The target is acyl carrier protein from Bacteroidota, and the designs are small helical proteins meant to bind it.

Target sequence: MENIKTDLINILKKYTLAKDVWKNFNENSSIISDLKINSARIVDIVIDLEEKYDIEITDEELEKLTCFKDIVKLIDSKIN

Starting binder sequence: MSYEEFLRELFRRLGREHAPEYEEEFERIARSGSREDMLRFLERIEREGESRRARRAARLFVRFMLQ

This is the structural model for those sequences.
């Protein structure tokens, strides 16, 4: 769980232009609205995650991924 | 930059970063293809792509284009 959080933060930082959004970061932070990640980069984030963990994130699961905590829970459920 | 130009730049990047085996086709289609040409090409890669990464990238980008 904790290394999933660390890995996910590192992936998200690749796509965060304004680094000051991390000052207010918490596990309920929205990827788009709170971390200010362009929605077009969701494709890149998903591919990075699928490669990192050797998983597939379905279209249905993608619709549910809005905040940091939800992404961590999804990854955990797919590898454990 | 216009939305169309933005979309084509993302399409080129998709090829370079996630489907390099198809990069020349991505470049050609971004330069001279219609949006329908882009969709048909991505759907072909989704079906026939040699790498899982290319197939996943194509599927995800089609979904993005159709939103």
């Amino acid at each position: 769980m904790e290394n999933i959080k660390t890995d996910l933060i590192n992936i998200l930082k690749k796509y965060t232009l304004a680094k000051d959004v991390w000052k207010n970061f918490n596990e309920n932070s929205s990827i788009i609205s709170d971390l200010k990640i362009n929605s077009a980069r969701i494709v890149d984030i998903v591919i990075d995650l699928e490669e990192k963990y050797d998983i597939e994130i379905t279209d249905e699961e993608l619709e549910k991924l809005t905040c940091f905590k939800d992404i961590v829970k999804l990854i955990d459920s797919k590898i454990n | 930059m216009s939305y169309e130009e933005f979309l084509r730049e993302l399409f080129r990047r998709l090829g370079r970063e996630h489907a390099p085996e198809y990069e020349e086709e991505f470049e050609r289609i971004a330069r001279s293809g219609s949006r329908e040409d882009m969709l048909r090409f991505l759907e072909r890669i989704e079906r026939e792509g040699e790498s899982r990464r290319a197939r996943r990238a194509a599927r995800l980008f089609v979904r993005f284009m159709l939103q």

Every structure and every binding effect described here is computed; none has been measured in a laboratory.

Q: Arg53, on the binder's helix 4, is replaced by a neutral side chain of similar length: Arg53→Gln. How does this mutant compare with the starting design, which is the first running best?

A: It is predicted to bind much more weakly, so the starting design stays the running best. There, Arg53 lies against Ile47 and Glu51 of the target. With Gln53 the model finds no binding arrangement it trusts, so no new contacts can be read. A likely reason is the lost positive charge beside the acidic Glu51.

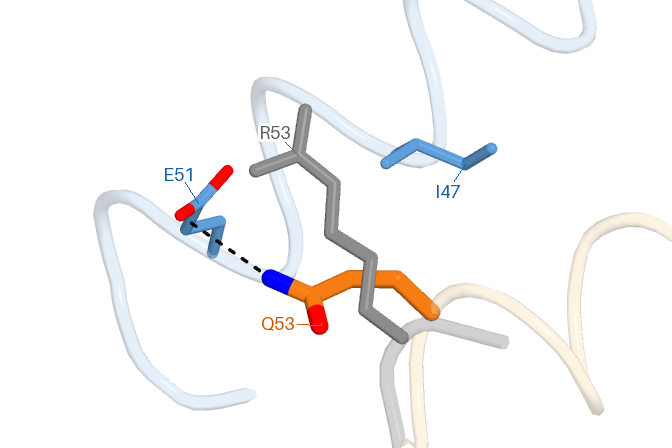
Close-up of Arg53→Gln with target residues Ile47 and Glu51; the old side chain is gray, the new one orange and the target's residues blue. Each close-up shows one of several predicted models, with close polar atoms joined by dashes; the text goes by what most predictions agree on, which may be fewer bonds.

Q: Three substitutions are made together: Glu17→His on helix 1, and Arg56→Tyr and Arg63→His on helix 4. What does the mutant do?

A: The modelled interaction gets much weaker, and the running best is unchanged. In that design, Glu17 sits near target Asp44, an acid beside an acid. Arg56 forms salt bridges with target Glu50 and Glu56 and hydrogen-bonds to the backbone of Ile57, while Arg63 pairs with Glu63 and lies along Asp59. The mutant's placement is too uncertain to show what replaces these contacts. Losing arginine charge next to so many acids probably hurts, but the three effects cannot be separated.

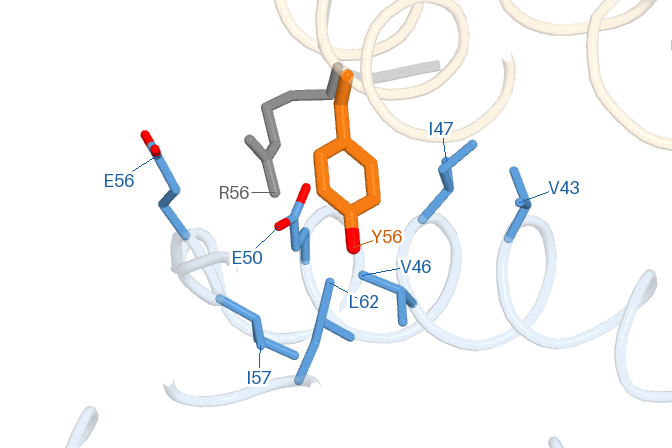
Close-up of Arg56→Tyr, laid onto the earlier design's pose, with target residues Val43, Val46, Ile47, Glu50, Glu56, Ile57 and Leu62.

Q: Two helix 1 residues change: Phe6→Glu and Leu14→Val. Where does this leave the design?

A: This mutant is predicted to bind more tightly and becomes the running best. Phe6 only grazes target Asn38 and Ala40, whereas Glu6 hydrogen-bonds to Asn38. Leu14 has a faint contact with Val43 that Val14 does not keep. A polar side chain may suit Asn38 better than a greasy one, though the pair is never split, so neither substitution can claim the gain.

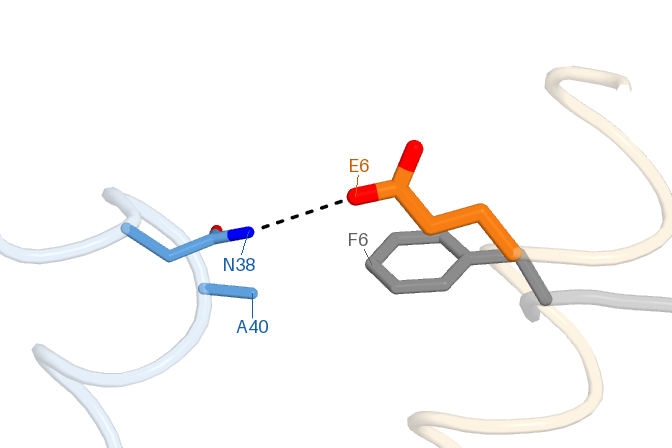
Close-up of Phe6→Glu with target residues Asn38 and Ala40.

Q: On helix 1, one aromatic side chain replaces another: His18→Tyr. What follows?

A: The substitution is predicted to strengthen binding, and Tyr18 is carried forward. Both side chains hydrogen-bond to target Asp44 and rest against Asp44 and Ile47. Tyrosine perhaps does this better because it pairs a larger aromatic ring with a polar hydroxyl, matching a spot that is part acidic, part greasy. The gain comes even though Glu6 loses its hydrogen bond to Asn38, Arg13 its contact with Arg41, and Arg53 its contact with Ile47.

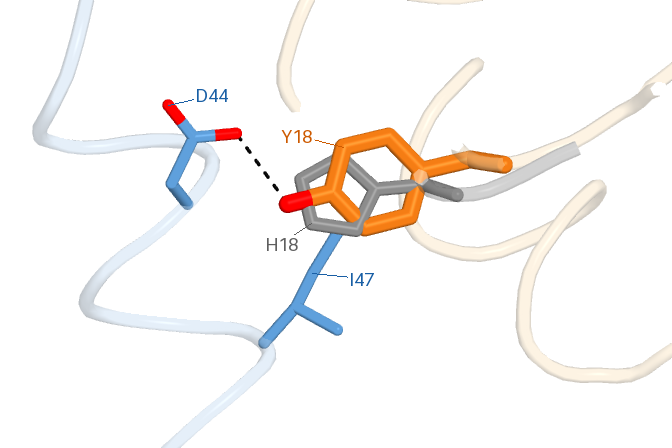
Close-up of His18→Tyr with target residues Asp44 and Ile47.

Q: Met1→Gln, in the loop at the start of the chain, is combined with Phe61→Tyr on helix 4. How does the pair fare?

A: Binding is predicted to be weaker than in the running best, which stays in place. Residue 1 has no lasting contact with the target before or after. Phe61 just brushes target Val43, and Tyr61 sits more firmly against it. The added contact would suggest a gain, so the contacts do not explain this result.

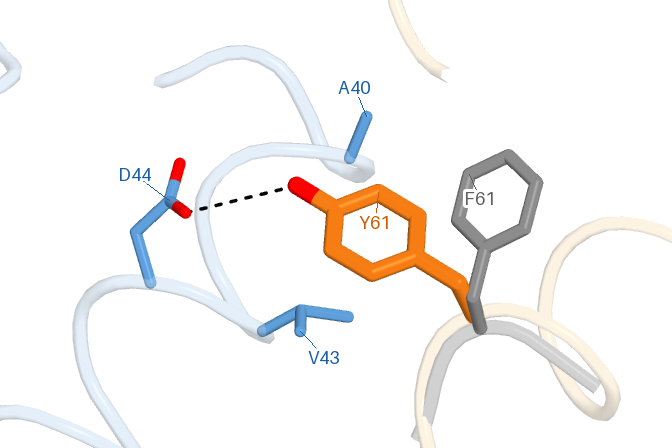
Close-up of Phe61→Tyr with target residues Ala40, Val43 and Asp44.

Q: Phe61→Tyr appears again, now beside a charge reversal on the same helix, Arg53→Glu. What is the effect?

A: The mutant is predicted to bind far more weakly, and it is set aside. In the running best, Arg53 forms a salt bridge with target Glu51 and lies against it, while Phe61 has slight contact with Val43. The mutant's interface cannot be modelled with confidence. Placing Glu53 opposite Glu51 should swap attraction for repulsion, a plausible cause, although Tyr61 changes at the same time.

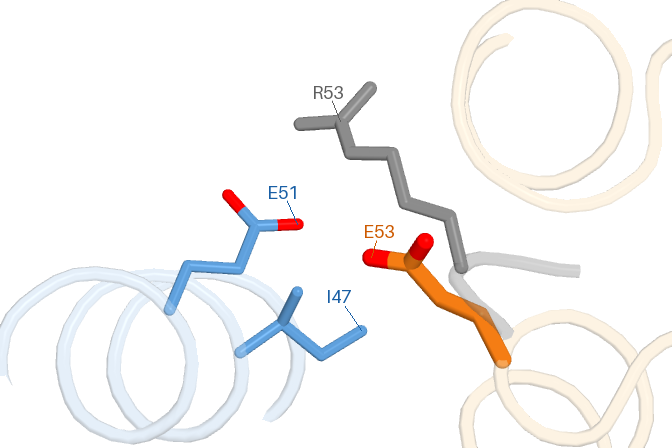
Close-up of Arg53→Glu with target residues Ile47 and Glu51.

Q: Near the start of helix 4, a long charged side chain gives way to a short greasy one: Arg52→Val. Does it matter?

A: Yes: the modelled interaction gets weaker, and Arg52 stays. In the running best this arginine touches target Glu50 and Ile55 only lightly, and Val52 makes no lasting contact at all. Valine also carries no charge to attract the acids nearby, which may account for the loss.

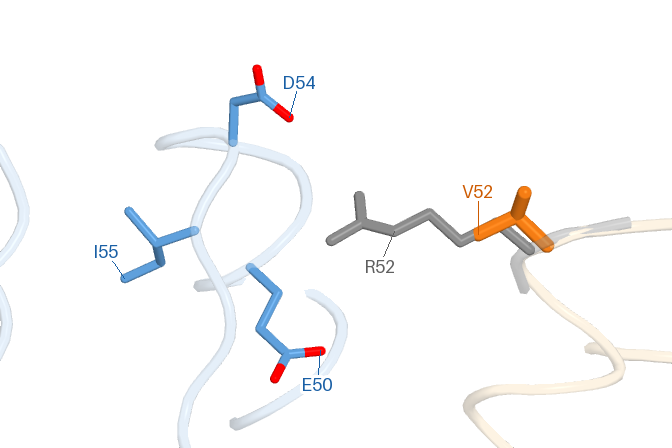
Close-up of Arg52→Val with target residues Glu50, Asp54 and Ile55.

Q: Helix 1 receives a very small change of shape, Leu10→Ile. What does it do?

A: It is predicted to strengthen binding, making this mutant the running best. Leu10 and Ile10 both lie against target Ala40. Around them, Phe64 shifts from Ala40 to Ile42 and Leu62, and Met65 moves onto Ala40. The two side chains are equally greasy and differ only in branching, so the direct contact does not explain the gain; the shift in its neighbors may contribute.

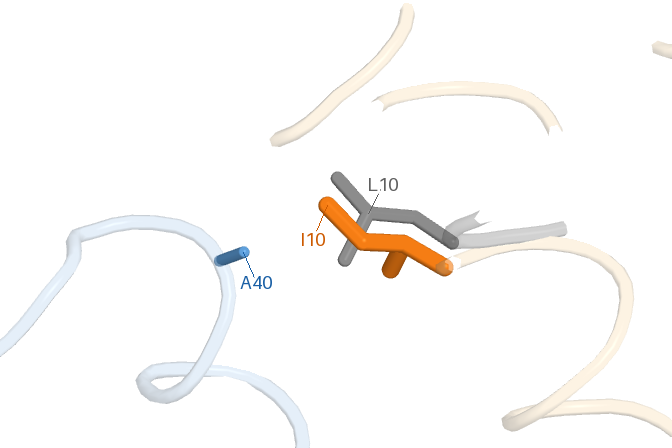
Close-up of Leu10→Ile with target residue Ala40.

Q: Two helix 4 substitutions are paired: Phe61→Tyr and Arg63→Lys. Is the positive charge at 63 enough?

A: Not in this pairing, which is predicted to weaken binding greatly; the running best holds. Tyr61 touches target Val43 as slightly as Phe61 does. Lys63 keeps the contact with Asp59 and adds Leu62. Elsewhere, Arg52 loses its salt bridge with Asp54, Arg53 its contact with Glu51, and Arg56 its contact with Glu56. That loosening along the acidic face may explain the drop, but this mutant alone cannot say which substitution brings it about.

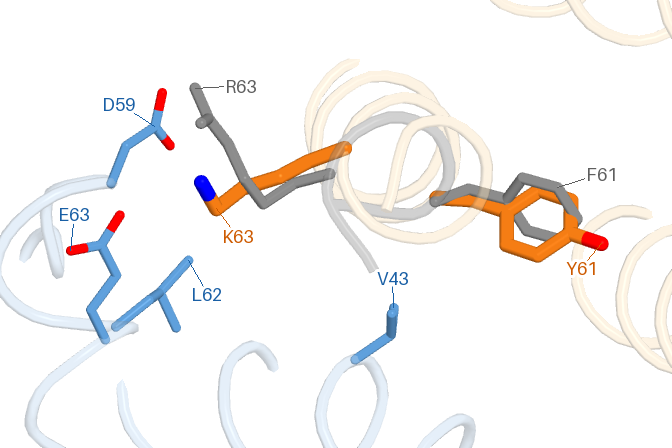
Close-up of Arg63→Lys and Phe61→Tyr with target residues Val43, Asp59, Leu62 and Glu63.

Q: What if Phe61→Tyr is made alone?

A: The mutant is predicted to bind much more weakly, and Phe61 remains. Its own contact hardly changes: either side chain only skims target Val43. The visible losses are again at a distance, in the Arg52 salt bridge with Asp54 and the contact of Arg53 with Glu51. Tyr61 by itself is therefore enough for a large predicted setback in this background, and any separate cost of Lys63 in the previous mutant stays unproven.

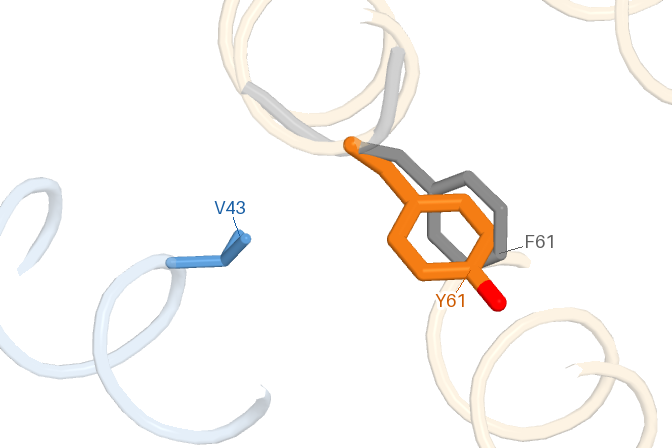
Close-up of Phe61→Tyr with target residue Val43.

Q: Arg63→Asn and Phe64→Leu, neighbors on helix 4, are made together. What happens?

A: The modelled interaction becomes much weaker, and neither substitution is kept. Arg63 lies along target Asp59; Asn63 hydrogen-bonds to it instead. Phe64 rests on Ile42 and Leu62, while the smaller Leu64 reaches Ala40. The salt bridges from Arg52 to Asp54 and from Arg56 to Glu56 also disappear. Asparagine's lack of charge near Asp59 may be part of the problem, but the two changes are not separated.

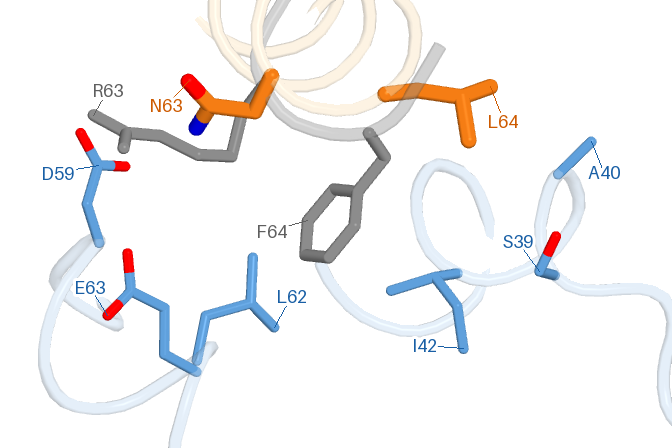
Close-up of Phe64→Leu and Arg63→Asn with target residues Ser39, Ala40, Ile42, Asp59, Leu62 and Glu63.

Q: On helix 2, the charge is reversed by Glu23→Arg. Does the target notice?

A: Predicted binding is essentially unchanged, so the running best stays as it is. Neither Glu23 nor Arg23 has any lasting contact with the target. The position is probably too far from the interface for its charge to count for much.

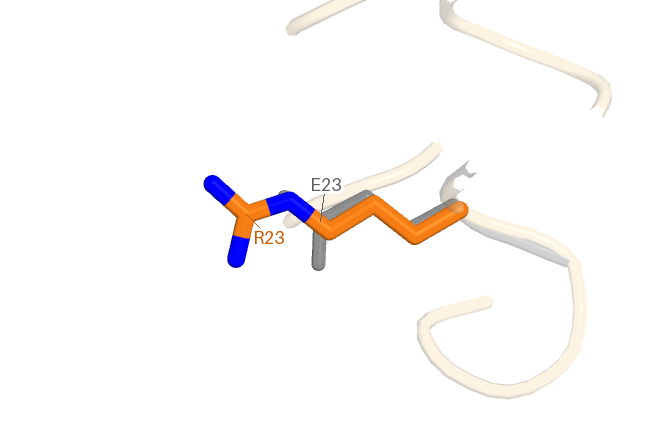
Close-up of Glu23→Arg, with no target residue near enough to be drawn.

Q: Glu17→His and Tyr18→Glu on helix 1 join Phe64→Trp on helix 4. How does the triple mutant do?

A: It is predicted to bind far more weakly and is not carried forward. In the running best, Glu17 is near target Asp44, Tyr18 hydrogen-bonds to Asp44 and covers Ile47, and Phe64 rests on Ile42 and Leu62. No reliable interface emerges for the mutant. Glu18 would bring a negative charge to Asp44, which probably works against binding, though the other two changes may share the blame.

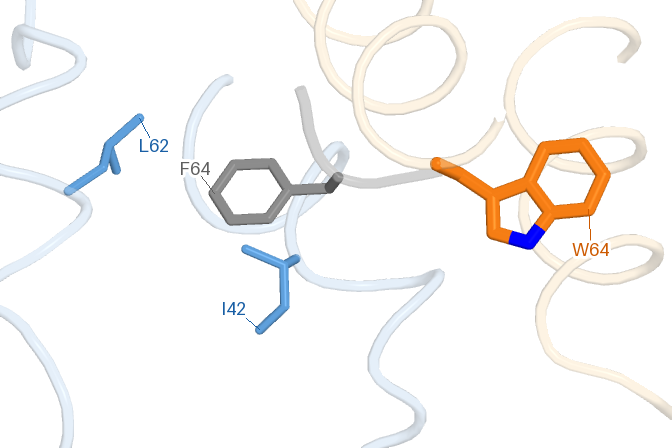
Close-up of Phe64→Trp, laid onto the earlier design's pose, with target residues Ile42 and Leu62.

Q: Arg13→Glu on helix 1 is combined with Ala57→Met on helix 4. What is the result?

A: The combination is predicted to weaken binding strongly, leaving the running best intact. Arg13 forms a salt bridge with target Asp44 despite having Arg41 close by. Glu13 pairs with Arg41 instead, and Met57 lies against Val43 where Ala57 barely meets Ile47. Arg52 loses its salt bridge with Asp54, and Arg56 its contact with Glu56. Giving up the attraction to Asp44 may cost more than the new pairing returns, but the role of Met57 is not isolated.

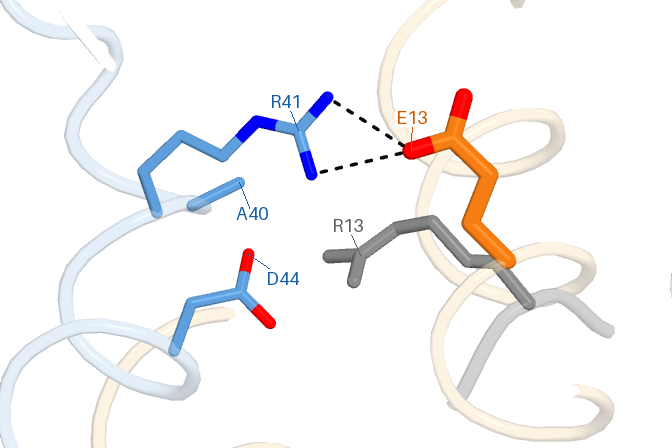
Close-up of Arg13→Glu with target residues Ala40, Arg41 and Asp44.

Q: Three positions change at once: Arg13→Ile on helix 1, with Arg53→Asn and Leu60→Trp on helix 4. What does the model predict?

A: Much weaker binding, so all three substitutions are dropped. The running best has salt bridges from Arg13 to target Asp44 and from Arg53 to Glu51, while Leu60 nestles among Val43, Val46 and Ile47. The mutant yields no dependable set of contacts. Removing two positive charges that face acids is a reasonable explanation; whether tryptophan is too bulky at 60 cannot be told from this mixture.

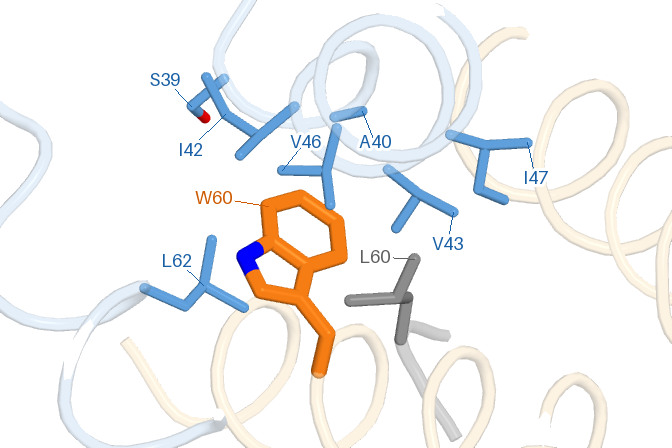
Close-up of Leu60→Trp with target residues Ser39, Ala40, Ile42, Val43, Val46, Ile47 and Leu62.

Q: Phe61→Tyr returns with two companions, Leu39→Ile on helix 3 and Ala58→Gly on helix 4. How does this mutant compare?

A: It is predicted to bind more tightly and becomes the running best. Neither companion position has lasting contact with the target, before or after. Tyr61, however, now lies against target Val43 and hydrogen-bonds to Asp44 and to the backbone of Ala40. Arg13 gains contact with Arg41, and Phe64 moves from Ile42 and Leu62 to Ala40, while Leu60 loses Val46. Tyr61 alone does badly in the same background, so the combination matters; the companions may help the binder seat it, but which one does so is unknown.

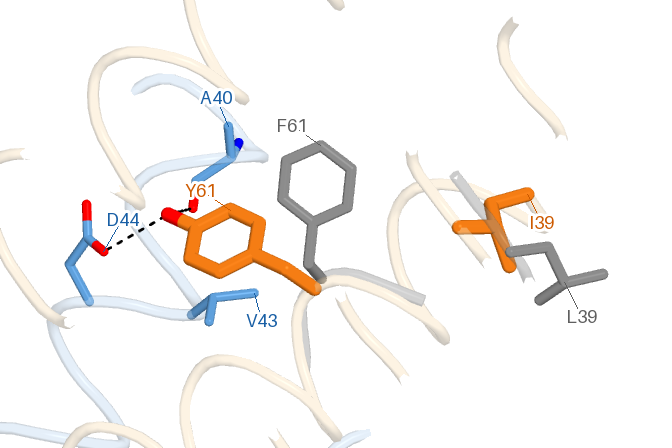
Close-up of Phe61→Tyr and Leu39→Ile with target residues Ala40, Val43 and Asp44.

Q: On helix 1, one positive side chain replaces another: Arg13→Lys. Is the charge all that matters?

A: Apparently not, since the mutant is predicted to bind far more weakly and Arg13 is retained. Arg13 lies against target Arg41 and forms a salt bridge with Asp44. Lys13 holds no lasting contact, even though Arg63 gains a salt bridge with Asp59. Lysine has the charge but lacks arginine's broad, flat end group, which may be what this spot needs.

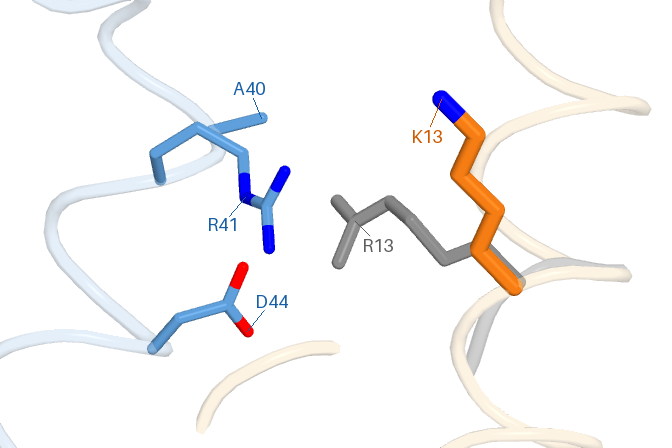
Close-up of Arg13→Lys with target residues Ala40, Arg41 and Asp44.

The overall best is therefore the mutant that introduces Ile39, Gly58 and Tyr61, on top of Glu6, Val14, Tyr18 and Ile10. It is predicted to bind far more tightly than the starting design.

Overall best sequence: MSYEEELREIFRRVGREYAPEYEEEFERIARSGSREDMIRFLERIEREGESRRARRAGRLYVRFMLQ

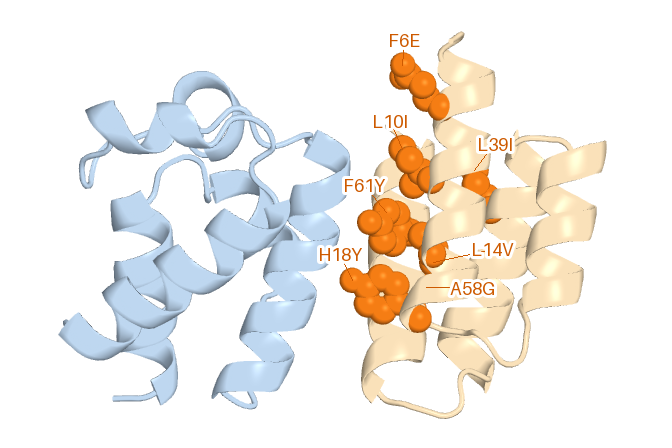
The whole final complex, with the target pale blue, the binder pale orange, and the side chains that differ from the start shown as orange spheres.

What does this target want from a binder? The predictions favor a row of arginines on helix 4 facing its acids. In the final model, Arg52 pairs with Asp54, Arg53 with Asp48 and Glu51, Arg56 with Glu50 and Glu56, Arg59 with Asp59, and Arg63 with Glu63. The evidence is clearest at 53 and 52, where single substitutions to glutamine and valine are predicted to weaken binding. Replacements at 56 and 63 fail only in combinations, and 59 is untested.

On helix 1, position 13 favors arginine specifically, as even lysine fares far worse. Position 18 favors tyrosine, which serves both Asp44 and Ile47, over histidine. Position 10 favors isoleucine over leucine against Ala40. Glu17 ends up paired with Arg41, and histidine there appears only in losing combinations.

The greasy strip around Ala40, Val43 and Ile47 calls for Leu60 and Phe64, although their replacements are never tested alone. Tyr61 adds hydrogen bonds there, but is favored only alongside Ile39 and Gly58.

The predictions advise against placing acids opposite the target's acids, giving up arginines that face them, and judging a substitution by its own contacts alone: Tyr61 shows how much the rest of the binder matters.